Engineer: The target is a DUF6415 family natural product biosynthesis protein from Streptomyces tendae, possibly one domain of it: MRETASLLLAPDAETPSPERLEILHLTLTGMVHVAIPEIEVASGKLPKDDIPRACALACVGEARMRLRLPSGETFEKQLALTTKLARSVRALADHCQTLGCAS
The starting binder is a nanobody, and both chains are numbered sequentially as shown: EVQLVESGGGLVQPGGSLRLSCAASGRTSGISLMGWFRQAPGKGRELVASIFSRNGSAYYPDSVEGRFTISRDNAKRMVYLQMNSLRAEDTAVYYCAADAYTRSGDRYNYWGQGTQVTVSS

Here is the predicted structure of the unmutated complex.
Amino acid sequence: MRETASLLLAPDAETPSPERLEILHLTLTGMVHVAIPEIEVASGKLPKDDIPRACALACVGEARMRLRLPSGETFEKQLALTTKLARSVRALADHCQTLGCAS
Amino acid sequence: EVQLVESGGGLVQPGGSLRLSCAASGRTSGISLMGWFRQAPGKGRELVASIFSRNGSAYYPDSVEGRFTISRDNAKRMVYLQMNSLRAEDTAVYYCAADAYTRSGDRYNYWGQGTQVTVSS
Repeated sequence: MRETASLLLAPDAETPSPERLEILHLTLTGMVHVAIPEIEVASGKLPKDDIPRACALACVGEARMRLRLPSGETFEKQLALTTKLARSVRALADHCQTLGCAS
Repeated sequence: EVQLVESGGGLVQPGGSLRLSCAASGRTSGISLMGWFRQAPGKGRELVASIFSRNGSAYYPDSVEGRFTISRDNAKRMVYLQMNSLRAEDTAVYYCAADAYTRSGDRYNYWGQGTQVTVSS
């Protein structure tokens, strides 16, 4: 998860080709879909006022919203959307590590 | 036990900047996650930034991404929130929060008292 997100988020990340951007978008989307239910299961074991739970569920809510956004009509708009997904994947991976997710 | 004290709030014009500080005292070595939350009048409390002690990884929602930066100075036991390009909708009470382990392995959550940020011309 973090490795894939770093392809867009690292300080030295290069802009992908249109073909590589499409692959990245699909890959990051799949990672978000897998991570969300795992985080929700792990969070459900915690008290509702738990701070790690609140942080993790905020990330889940934003990631769900990003999954519903339409594809960008230009390369730049699609790159911006895919970069937002990469930020979600990085955050979800951090929360999985803290919460002890299966993935 | 951990105690959190926020400072740096105030009145600022739109487009301005503020730096919030959160001083942590007590058994701070057990802190695993810190965050800044805000609550506007009549609204629920929302996360604006979080940072993991383990790897220093930070998270921001879209509403503040690119404008706010959380940072941690472990030597000073401080967490900061640099807020740039402030807008009227950023007006809220800002709370520092932490998740920490005790020496017995139990987990406890700690909240500061909050600091008011008002963005108004």
Analyst: Every structure and binding outcome we discuss is a computed prediction, and none has been measured.

Engineer: The starting design is the incumbent. Had the first variant carried F52I and Y59R, both in CDR2, would the binder be predicted to hold the target more firmly?
Analyst: No, far less firmly, by prediction, so the incumbent stays. In it, the binder's F52 packs against target D94, H95 and T98, while Y59 touches target C59 and A91 and hydrogen-bonds to E62. The variant has no reliable modelled placement, so its new contacts can't be read. Perhaps the charged arginine suits the small, largely nonpolar surface at C59 and A91 poorly, but the two mutations can't be separated.

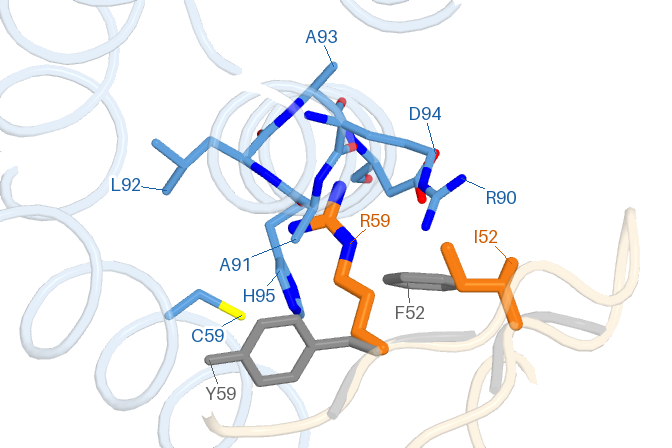
Close-up of F52I and Y59R, the variant laid onto the earlier design's pose, with the old side chains gray, the new ones orange and target residues including C59, A91, D94 and H95 blue. Dashes in these pictures mark polar contacts in a single prediction; the description keeps to bonds found in a majority of the models.

Engineer: Are Y59W, in CDR2, and D99N, in CDR3, predicted to be harmful or helpful together?
Analyst: Helpful, apparently, and by a large predicted margin; both are carried forward. W59 gives up the tyrosine's hydrogen bond to target E62 but packs on A58 as well as C59 and A91. At position 99, the old aspartate sits near target D50, another acid. Asparagine keeps the contact with P52 without the negative charge, which probably eases repulsion. Nothing here shows how the gain divides between the two.

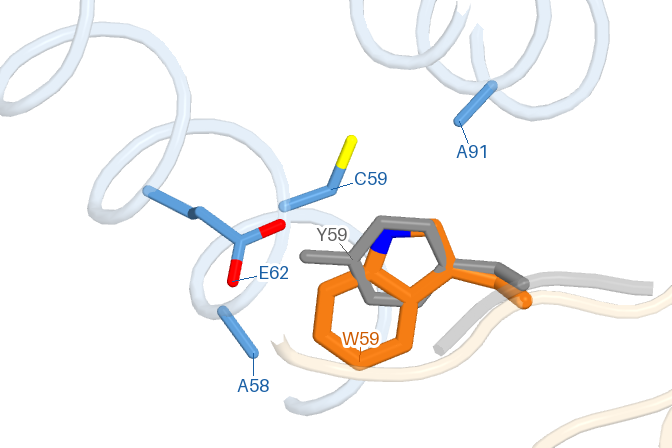
Close-up of Y59W with target residues A58, C59, E62 and A91.

Engineer: I'm curious whether L33V, in CDR1, is predicted to leave the target bound more firmly than the incumbent does.
Analyst: Yes, much more firmly, by prediction, and V33 joins the incumbent. Leucine touches target I51, P52 and C55; valine keeps only P52 and C55. Around it, though, the binder's F37 gains contact with target A54, L47 with A58, and D62 with K84. A smaller side chain may let these neighbors settle closer, an inference that the contacts allow but don't prove.

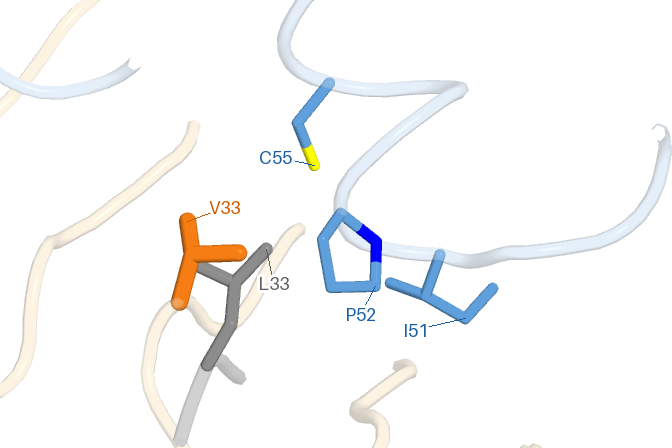
Close-up of L33V with target residues I51, P52 and C55.

Engineer: Choose one predicted label for M34V in CDR1, R54Y in CDR2 and Y108E in CDR3, taken together: beneficial, detrimental or neutral.
Analyst: Beneficial, by a plain predicted margin, and all three are carried forward. Positions 34 and 108 have no lasting target contact before or after. R54 only packs on target Q97, whereas Y54 packs on D94, Q97 and T98 and hydrogen-bonds to R2 and D94. Tyrosine's mix of aromatic surface and a polar hydroxyl plausibly suits this patch, though the other two mutations could contribute.

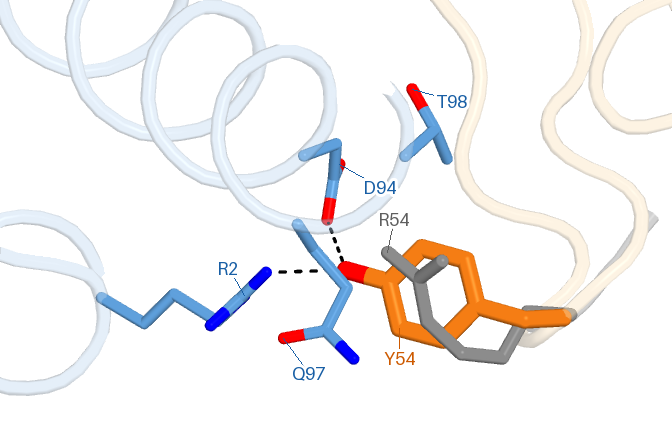
Close-up of R54Y with target residues R2, D94, Q97 and T98.

Engineer: Next come V33L in CDR1 and N99D in CDR3. Had they been chosen, would the predicted grip be firmer?
Analyst: No, far less firm, by prediction; the incumbent keeps V33 and N99. L33 touches the same target residues as valine, P52 and C55. At 99, asparagine's hydrogen bond to target D50 is replaced by an aspartate close to that acid, still packed on P52. Repulsion between the two negative charges is a likely contributor, but the return to leucine may also matter.

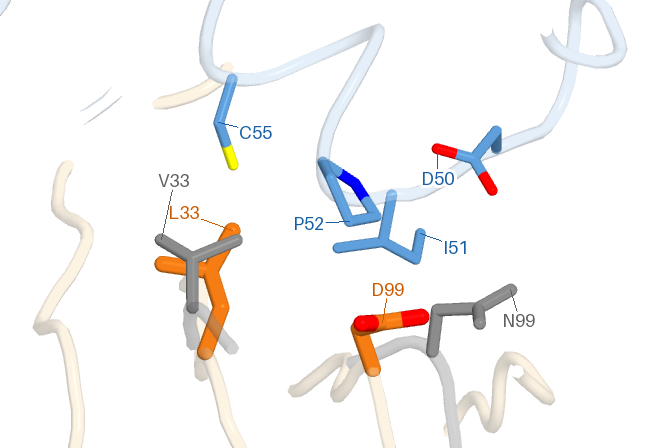
Close-up of V33L and N99D with target residues D50, I51, P52 and C55.

Engineer: Is F52R, in CDR2, predicted to be harmful or helpful?
Analyst: Harmful, apparently, and by a large predicted margin, so F52 stays. The phenylalanine lies against target D94, H95 and T98. With arginine, the model finds no dependable placement, leaving no new contacts to compare. The likeliest reason is the loss of a compact aromatic surface, which a long, charged chain doesn't replace even with acidic D94 nearby.

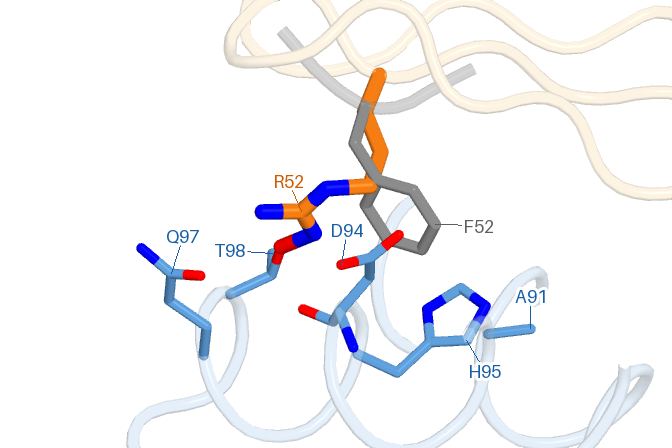
Close-up of F52R with target residues A91, D94, H95, Q97 and T98.

Engineer: I'd like your insight on S57Y, also in CDR2: is it predicted to bind more firmly than the incumbent?
Analyst: No, less firmly, by prediction, and the incumbent is unchanged. S57 hydrogen-bonds to target D94. Y57 loses that bond and packs on R90 instead. The larger side chain finds a new neighbor, but that contact apparently doesn't repay the lost polar one.

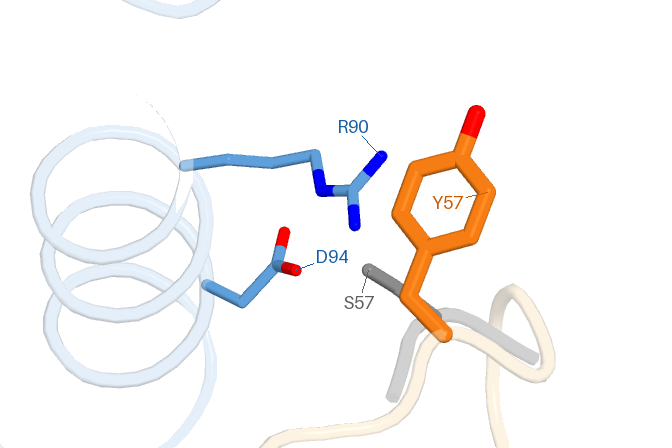
Close-up of S57Y with target residues R90 and D94.

Engineer: Which predicted label fits N109H, in CDR3: beneficial, detrimental or neutral?
Analyst: Neutral, by prediction, so the incumbent stays. N109 packs on target D50 and I51, and its side chain hydrogen-bonds to the backbone of D49 and I51. H109 loses those bonds but packs on D49 and I51. The contacts alone would suggest a loss, and they don't explain why none is predicted.

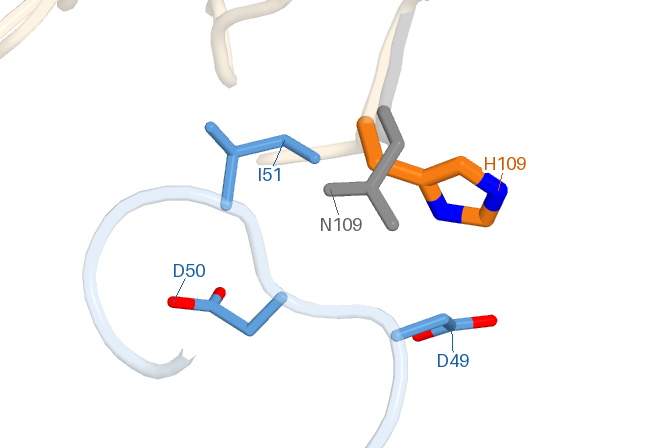
Close-up of N109H with target residues D49, D50 and I51.

Engineer: Had Y54V been chosen in CDR2, would the predicted hold be firmer?
Analyst: No, less firm, by prediction; Y54 remains. The tyrosine's hydrogen bonds to target R2 and D94 disappear, as does its packing on D94, Q97 and T98. V54 has no lasting target contact, and the binder's F52 also loses T98. A new salt bridge from the binder's E65 to target R66 evidently doesn't compensate. Valine is small and can't hydrogen-bond through its side chain, which fits the result.

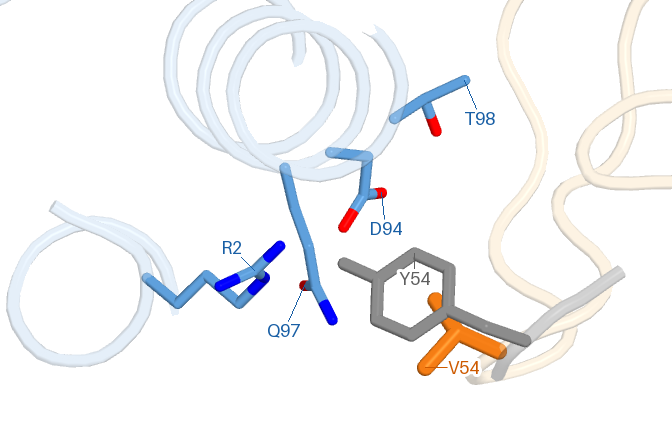
Close-up of Y54V with target residues R2, D94, Q97 and T98.

Engineer: Now three mutations: G35F in CDR1, S57V in CDR2 and A97S in CDR3. Are they predicted to be harmful or helpful?
Analyst: Harmful, apparently, by a large predicted margin, and none is kept. The binder adopts a different pose. G35 makes only slight contact with target C55, while F35 packs on I51, A54 and C55. V57 loses the hydrogen bond to D94, and S97 loses the alanine's contact with I51. The bulky phenylalanine may help force the shift, but the three effects can't be untangled.

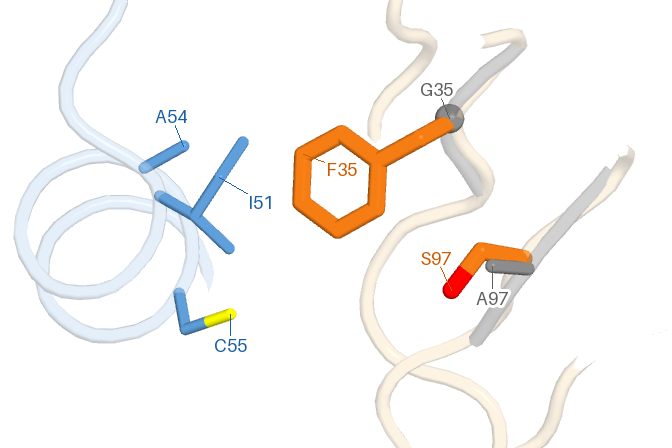
Close-up of G35F and A97S, the old binder laid onto the new pose, with target residues I51, A54 and C55.

Engineer: I wonder whether N109E, in CDR3, is predicted to bind the target more firmly than the incumbent.
Analyst: No, far less firmly, by prediction, so N109 stays. The asparagine's hydrogen bonds to the backbone of target D49 and I51 are gone. E109 still packs on both residues, but now brings a negative charge close to D49. Repulsion is the probable problem, since uncharged asparagine and histidine are predicted to do about equally well here.

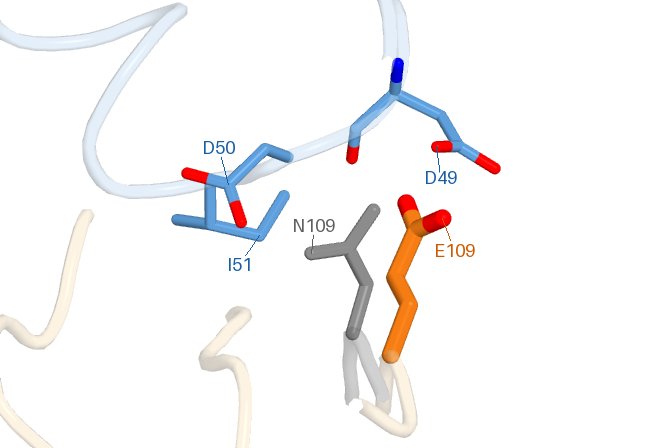
Close-up of N109E with target residues D49, D50 and I51.

Engineer: Pick a predicted label for G35I in CDR1, W59F in CDR2 and N109H in CDR3 as a set.
Analyst: Detrimental, by a large predicted margin; the incumbent stands. It has W59 packed on target A58, C59, E62 and A91, G35 just reaching C55, and N109 bonded to the backbone of D49 and I51. The variant yields no trustworthy placement, so no replacement contacts can be described. N109H alone is predicted neutral, which makes G35I, W59F or the combination the likelier source of trouble.

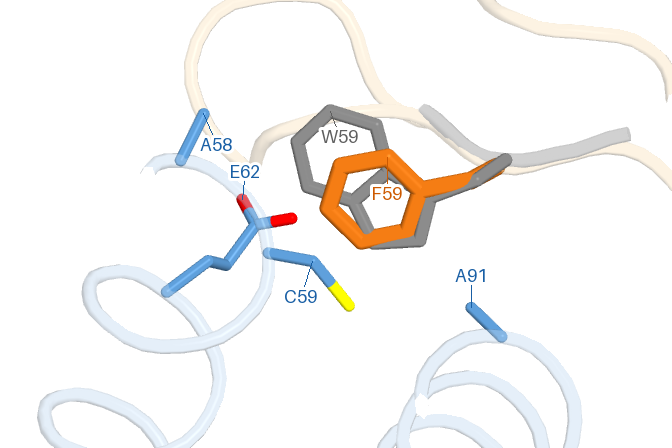
Close-up of W59F with target residues A58, C59, E62 and A91.

Engineer: Had V33R in CDR1, N55T in CDR2 and N99P in CDR3 been chosen, would the predicted binding be firmer?
Analyst: No, far less firm, by prediction, and all three are dropped. In the incumbent, V33 packs on target P52 and C55, N55 hydrogen-bonds to D94, and N99 bonds to D50 while touching P52. The model can't place the variant with confidence. A charged arginine is probably a poor replacement for valine beside P52 and C55, but blame can't be assigned to one mutation.

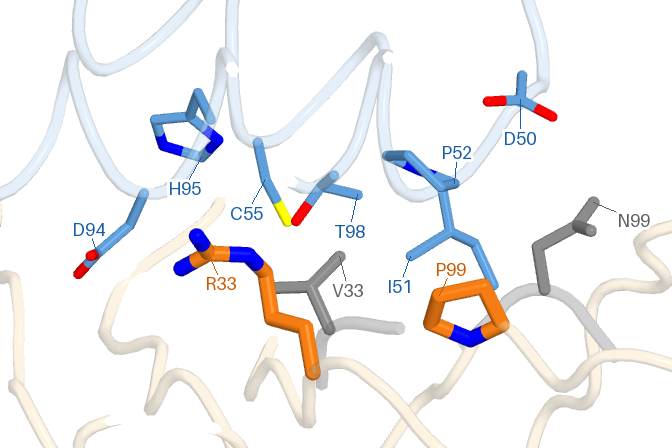
Close-up of V33R and N99P with target residues including D50, P52, C55 and D94.

Engineer: Is S50D, in CDR2, predicted to be harmful or helpful?
Analyst: Neither, apparently; the predicted binding is about the same, and the incumbent is retained. Serine and aspartate both pack on target C55, and no other contact changes. That unchanged neighborhood is consistent with the added charge having little effect.

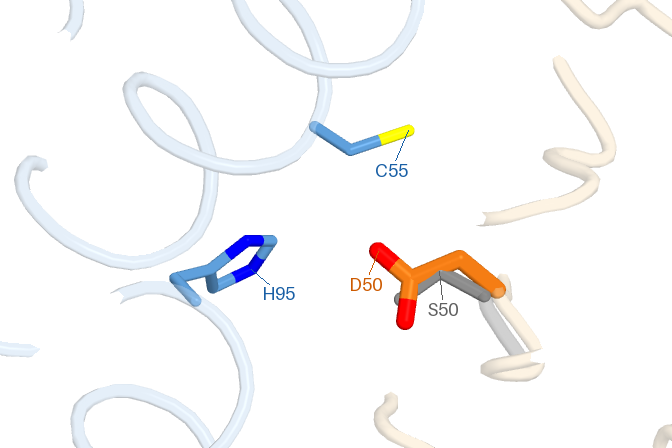
Close-up of S50D with target residues C55 and H95.

Engineer: What about F52H, in CDR2? Is it predicted to leave the target more firmly bound?
Analyst: No, less firmly, by prediction, so F52 stays. H52 still packs on target D94 and H95, and it exchanges packing on T98 for a hydrogen bond there. Elsewhere, the binder's S32 and Y54 lose T98, and E65 loses its salt bridge to R87, while V33 gains T98. Histidine's smaller, more polar ring may simply cover this surface less well.

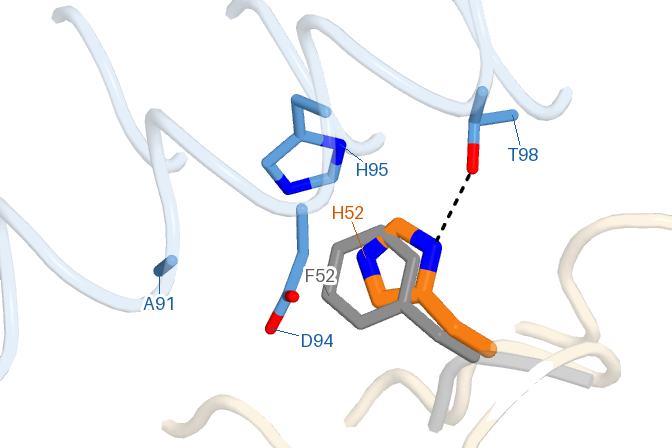
Close-up of F52H with target residues A91, D94, H95 and T98.

Engineer: Give A58S, in CDR2, one predicted label.
Analyst: Neutral, by prediction, and the incumbent doesn't change. Both the binder's A58 and its serine replacement only graze target R90. Y54 loses its hydrogen bond to target R2, at no clear predicted cost. A small side chain replacing another at the interface's edge plausibly changes little.

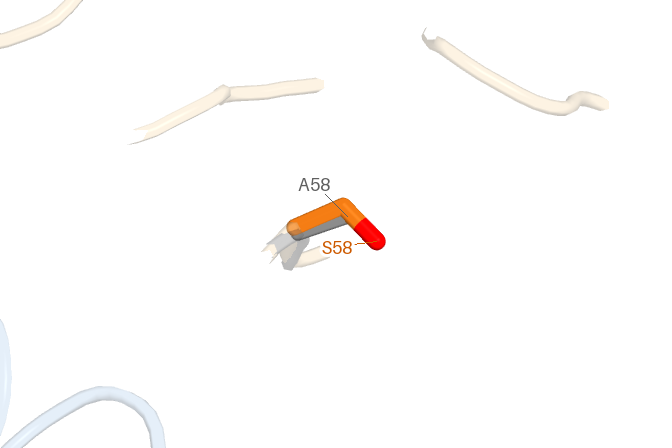
Close-up of A58S, where no target residue is close enough to be drawn.

Engineer: Had N99F been chosen in CDR3, would the binder be predicted to hold on more firmly?
Analyst: No, far less firmly, by prediction; N99 is kept. F99 packs on target I51 and P52 but loses the hydrogen bond to D50. The binder's V33 also loses C55, Y54 loses D94, and S32 loses T98. The bulky, nonpolar ring can't replace asparagine's polar contact and may disturb its surroundings.

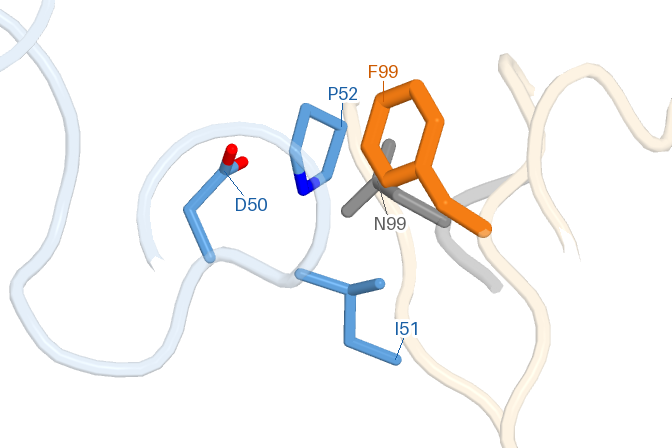
Close-up of N99F with target residues D50, I51 and P52.

Engineer: Which design is the overall best, then?
Analyst: The incumbent carrying L33V, M34V, R54Y, Y59W, D99N and Y108E, predicted to bind far better than the start: EVQLVESGGGLVQPGGSLRLSCAASGRTSGISVVGWFRQAPGKGRELVASIFSYNGSAWYPDSVEGRFTISRDNAKRMVYLQMNSLRAEDTAVYYCAANAYTRSGDRENYWGQGTQVTVSS

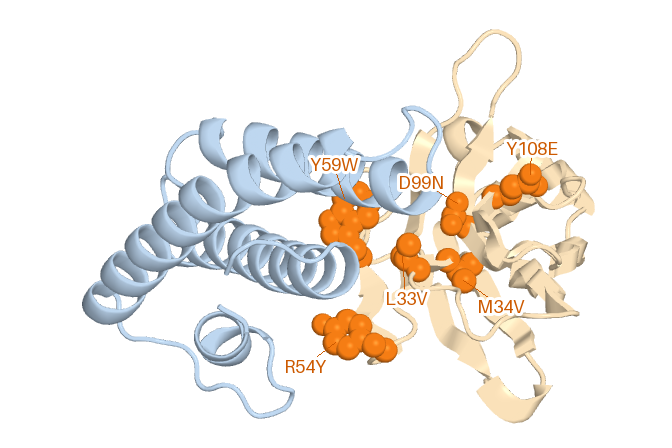
The whole final complex, with the target pale blue, the binder pale orange and the side chains that differ from the start shown as orange spheres.

Engineer: What does this target want from a binder?
Analyst: The predictions favor an aromatic side chain at 52, with phenylalanine ahead of histidine and arginine, against target D94, H95 and T98. Beside it, they favor tyrosine over valine at 54, where it combines packing with hydrogen bonds. Serine at 57 is preferred to tyrosine, consistent with a useful polar link to D94.

At 33, compact, nonpolar valine is favored over leucine beside P52 and C55. Tryptophan at 59 belongs to a strongly favored pair, but its own share is unproven.

Near the acidic D49 and D50, avoid adding negative charge. At 99, asparagine is clearly favored over phenylalanine, while the case against aspartate rests on paired mutations. At 109, asparagine or histidine is tolerated, but glutamate is not. Large side chains at 35 appear only in failing combinations, so they're a caution rather than a rule. Positions 50 and 58 tolerate the single changes tried.

The binder's D62 and E65 also form salt bridges, with target R66 and K84 and with R87 respectively. Neither position was varied, so keeping those acids is a sensible expectation, not a tested lesson.